User: A tryptophan sits among charged helix and loop residues at a site on bacterial L-fuculose 1-phosphate aldolase. What does a 75-residue minibinder need to suit this surface?

Target: MSTAAELLAAARQLEALGLNQGTAGNLSVRSGDGLWITPSALPLEGLAPEDMVYLGLDGRSQGRHRPSSEWRFHRDILAARPEVGAVVHSHAPYATTLACQRRPVPAFHYMVALAGGHDIRCSDYATFGTQALSEATLRALEGRRACLLANHGMIALGADLPAALDLAREVEYLCRLYHQTLQTGRPRLLDREEMDRVQVRFQDYRRH

Starting binder: DAERDARLGLLRAGDALYEMRQLPPRDPRYRRATREYRRALREFRRVYTPGDRPLDRFERILRRSFREQRRRARR

Advisor: The structures here are computed rather than measured, so every effect on binding is a prediction. The binder meets the target through its helices 1 and 3.

User: What does S65G do in binder helix 3?

Advisor: Predicted affinity rises sharply. Ser65 hydrogen-bonds to and rests against target Asp58, which glycine only grazes. Meanwhile, binder Leu17, Tyr18 and Arg21 gain contacts with target Asp58, Leu55 and Gly59, respectively. Removing the side chain may let this region settle closer. S65G is carried forward.

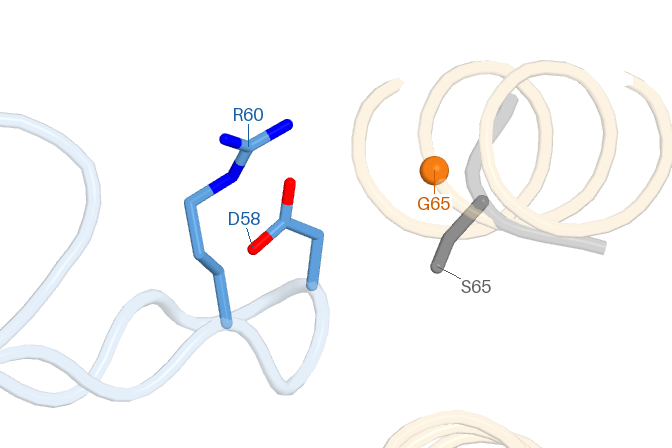
S65G beside target Asp58 and Arg60, with the old side chain gray, the new residue orange and target residues blue. Dashes in these pictures mark polar contacts in a single prediction; the discussion ignores those that don't recur across predictions.

User: And D15M, in helix 1?

Advisor: This candidate is less likely to bind, by the model. Methionine keeps touching target Arg72 and Gln131 and adds Trp71 and Arg75, but gives up the salt bridge to Arg72. Binder Tyr18 also leaves target Leu55. The added packing apparently cannot repay those losses, so Asp15 stays.

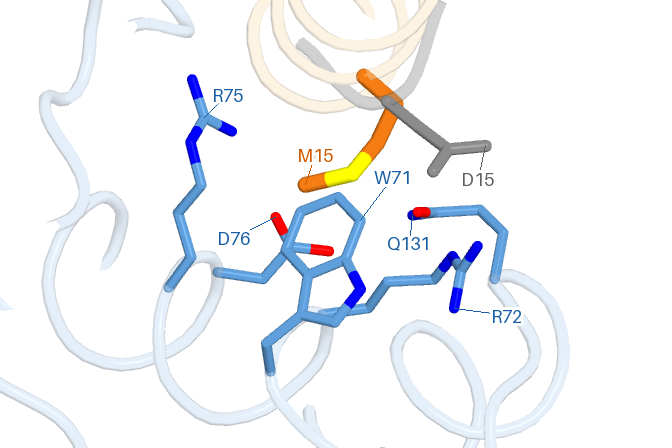
D15M among target Trp71, Arg72, Arg75 and Gln131.

User: How does R12A fare?

Advisor: It is predicted to be very harmful. Binder Arg12, in helix 1, lies against target Glu135 and forms a salt bridge with it. With alanine, the binder cannot be placed reliably, which suggests that the pair is an anchor.

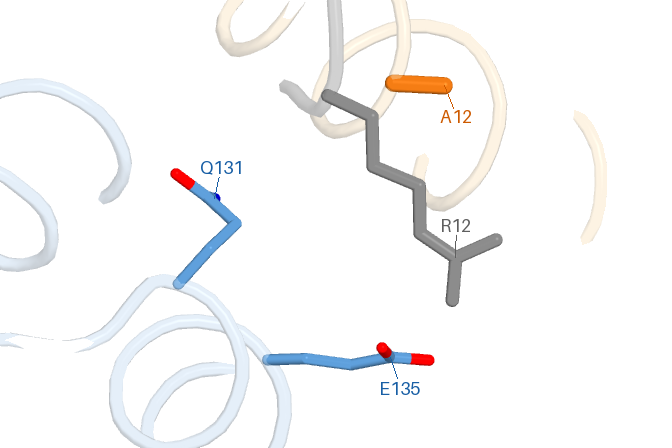
R12A near target Gln131 and Glu135.

User: What about Y18M?

Advisor: Predicted affinity falls steeply. From helix 1, Tyr18 touches target Leu55, Gly59 and Trp71, while methionine keeps only the latter two. A broad, rigid ring probably covers this patch better than a flexible chain.

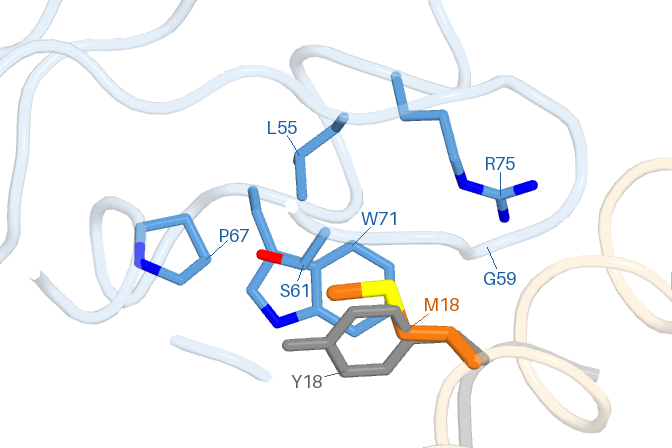
Y18M with target Leu55, Gly59, Pro67 and Trp71.

User: What happens with L8F, earlier in that helix?

Advisor: The model makes binding much more likely. Leucine contacts only target Glu135, whereas phenylalanine also reaches Leu138 and Arg139. The larger ring plausibly buries more of their nonpolar surface, outweighing a lost contact between binder Arg7 and target Ala80, and the approach of binder Arg57 to the similarly charged target Arg30. The best design so far now carries S65G and L8F.

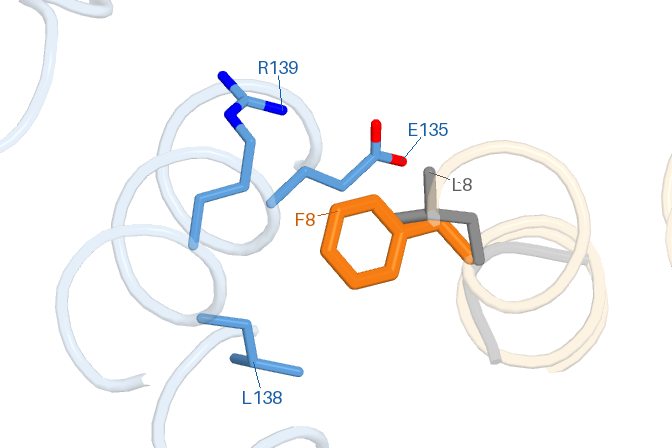
L8F against target Glu135, Leu138 and Arg139.

User: And D1S, at the binder's N-terminus?

Advisor: The replacement is predicted to be harmless, with no real gain. Neither residue makes lasting contact with the target from this loop, and Asp1 stays.

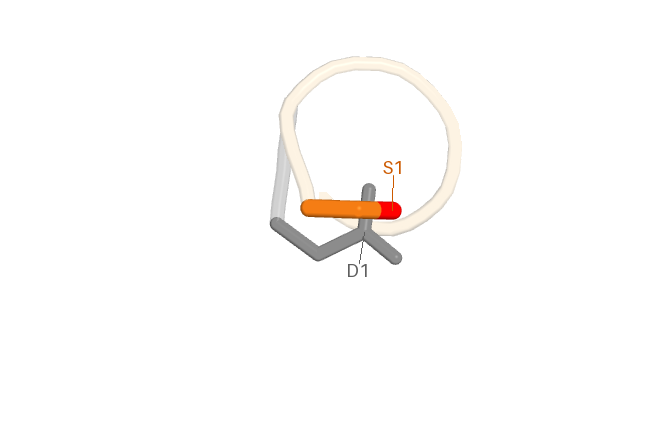
D1S, with no target residue near enough to draw.

User: What does R7F do in helix 1?

Advisor: Predicted affinity falls a long way. Arg7 has no steady target partner in the best design so far, yet phenylalanine leaves the binder's placement uncertain. The contacts do not explain this result.

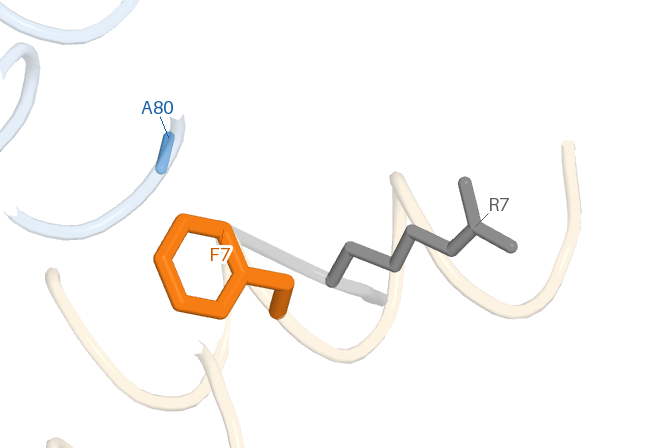
R7F near target Ala80.

User: How about L11E, one turn along?

Advisor: This candidate is far less likely to bind, by the model. Both residues touch target Asp76 and keep a backbone hydrogen bond to target Arg75, but glutamate brings a negative charge beside Asp76. Repulsion is the likely cost, even though binder Arg7 regains target Ala80.

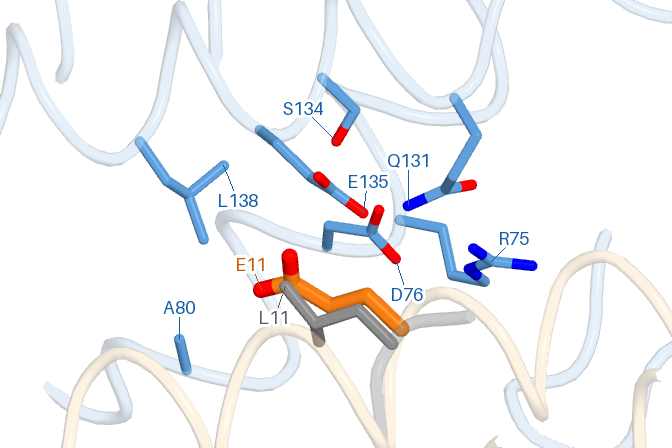
L11E among target Arg75, Asp76, Glu135 and Leu138.

User: What comes of L62H in helix 3?

Advisor: It is predicted to be strongly harmful. Leu62 only brushes target Leu57 and Asp58, and histidine brushes just Leu57. Elsewhere, binder Asp15 loses target Gln131, and binder Tyr18 loses target Leu55. The direct contacts explain little, but leucine may help hold the binder's helices in position.

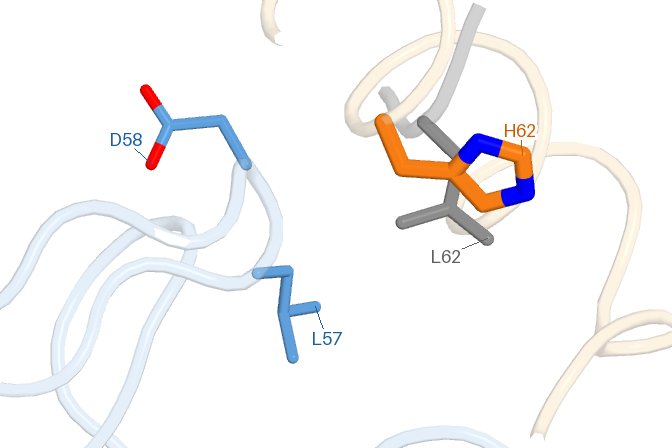
L62H beside target Leu57 and Asp58.

User: And R12Y?

Advisor: A large fall in predicted affinity follows. Tyrosine offers bulk but no positive charge to pair with target Glu135, and no dependable bound arrangement emerges. Size alone seems unable to stand in for arginine.

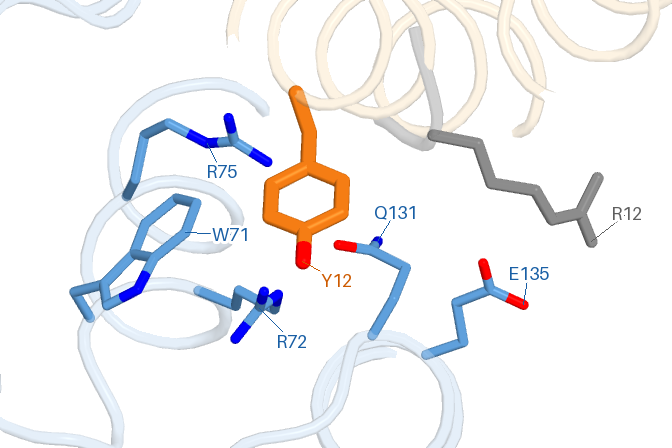
R12Y laid onto the earlier design's pose, near target Arg72, Gln131 and Glu135.

User: What does R21F change in helix 1?

Advisor: Predicted affinity holds about level. Arginine's salt bridge to target Asp58 and hydrogen bond to that residue's backbone disappear, but so does its positive charge near target Arg60. Phenylalanine still lies against target Gly59 and Arg60. Binder Leu17 gains target Gly59, while binder Tyr18 loses it and Leu55, and binder Glu68 no longer sits close to Asp58. These effects may cancel, and Arg21 stays.

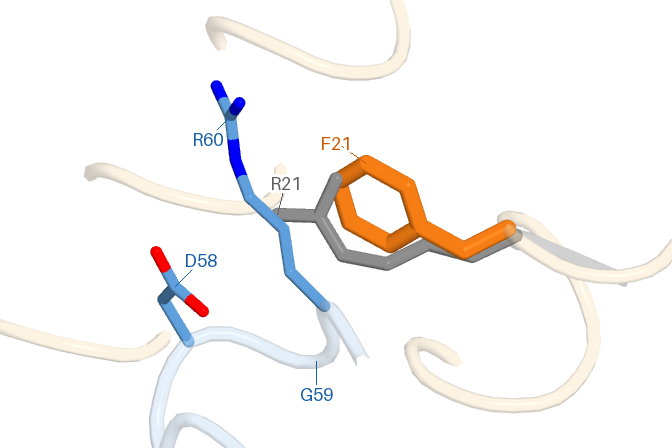
R21F beside target Asp58, Gly59 and Arg60.

User: What about G65S?

Advisor: Binding becomes less likely, by the model. Serine restores its hydrogen bond to target Asp58, and binder Leu62 now rests on that residue, but binder Ile61 loses target Leu57. As before, room seems to matter more here than the hydrogen bond, so Gly65 stays.

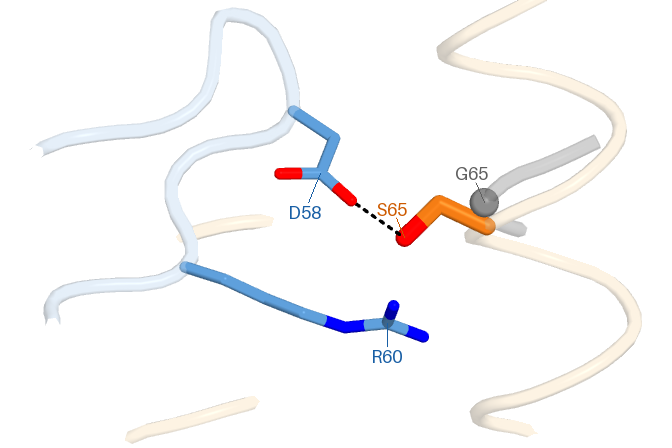
G65S beside target Asp58 and Arg60.

User: How does R12L do?

Advisor: It is predicted to be severely harmful. Leucine cannot form the salt bridge with target Glu135, and the binder has no convincing placement. Small, aromatic and aliphatic replacements all fare badly, pointing to a need for arginine's charge and reach.

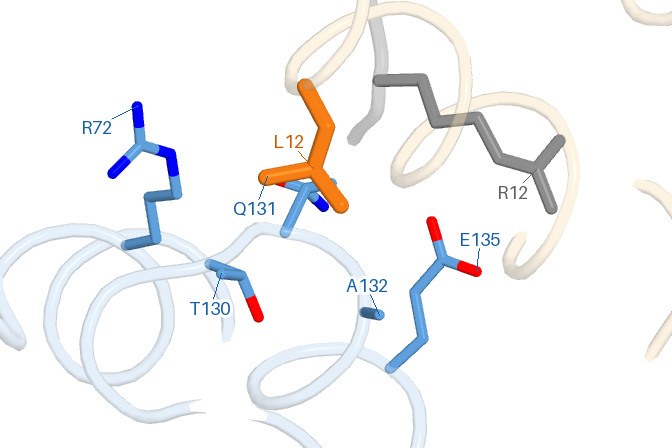
R12L laid onto the earlier design's pose, near target Gln131, Ala132 and Glu135.

User: And P54F, in helix 3?

Advisor: Predicted affinity falls. Phenylalanine keeps proline's contact with target Pro82 and adds Ala79. However, binder Asp15 switches its salt bridge from target Arg72 to Arg75 and ends up near the negative target Asp76. The bulkier residue may shift the binder unfavorably, so Pro54 stays.

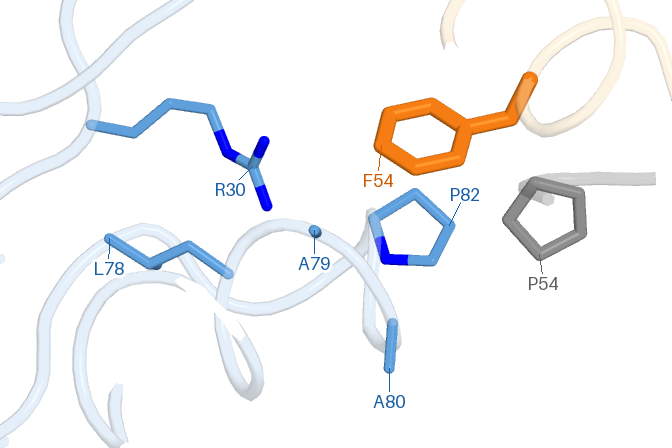
P54F near target Arg30, Ala79 and Pro82.

User: What does R57N do in the same helix?

Advisor: This candidate is about as likely to bind, by the model. Arg57 forms a salt bridge with target Asp33 but also sits near the positive target Arg30. Asparagine only skims Asp33, so losing an attraction and a repulsion together may balance out. The replacement is not kept.

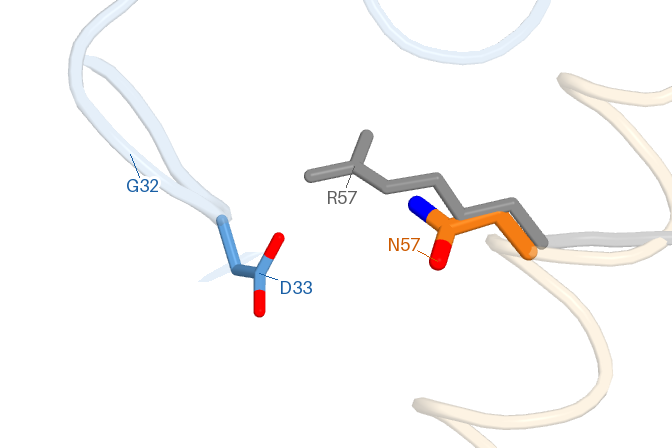
R57N beside target Gly32 and Asp33.

User: Which design comes out best overall?

Advisor: The one carrying S65G and L8F, whose predicted affinity is far above the starting binder's.

Final binder: DAERDARFGLLRAGDALYEMRQLPPRDPRYRRATREYRRALREFRRVYTPGDRPLDRFERILRRGFREQRRRARR

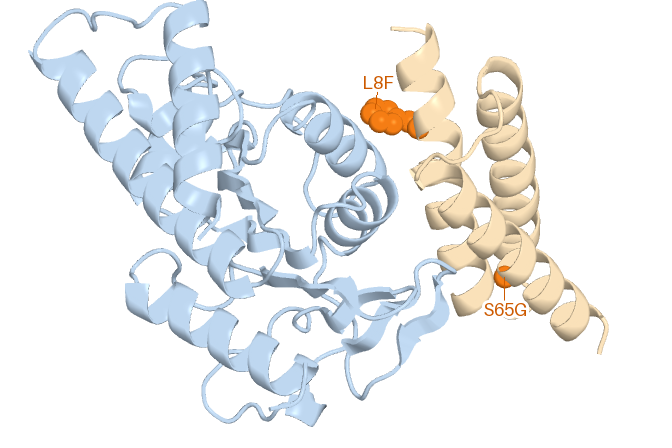
The final complex, with the target pale blue, the binder pale orange and the replacements L8F and S65G as orange spheres.

User: So what does this target want from a binder?

Advisor: On binder helix 1, the predictions favor an aromatic ring at position 8 against target Leu138 and Arg139, and another at 18 across target Leu55, Gly59 and Trp71. They also favor complementary charges, with binder Arg12 facing target Glu135 and binder Asp15 facing target Arg72, and uncharged Leu11 beside target Asp76.

On helix 3, they prefer glycine at 65 next to target Asp58, and proline over phenylalanine at 54. Binder Arg7 and Leu62 are worth keeping despite little direct contact, while positions 1, 21 and 57 tolerate the replacements tried.

The predictions argue against removing the charges at 12 and 15, putting an acid at 11, or assuming that an extra contact helps when it costs others elsewhere.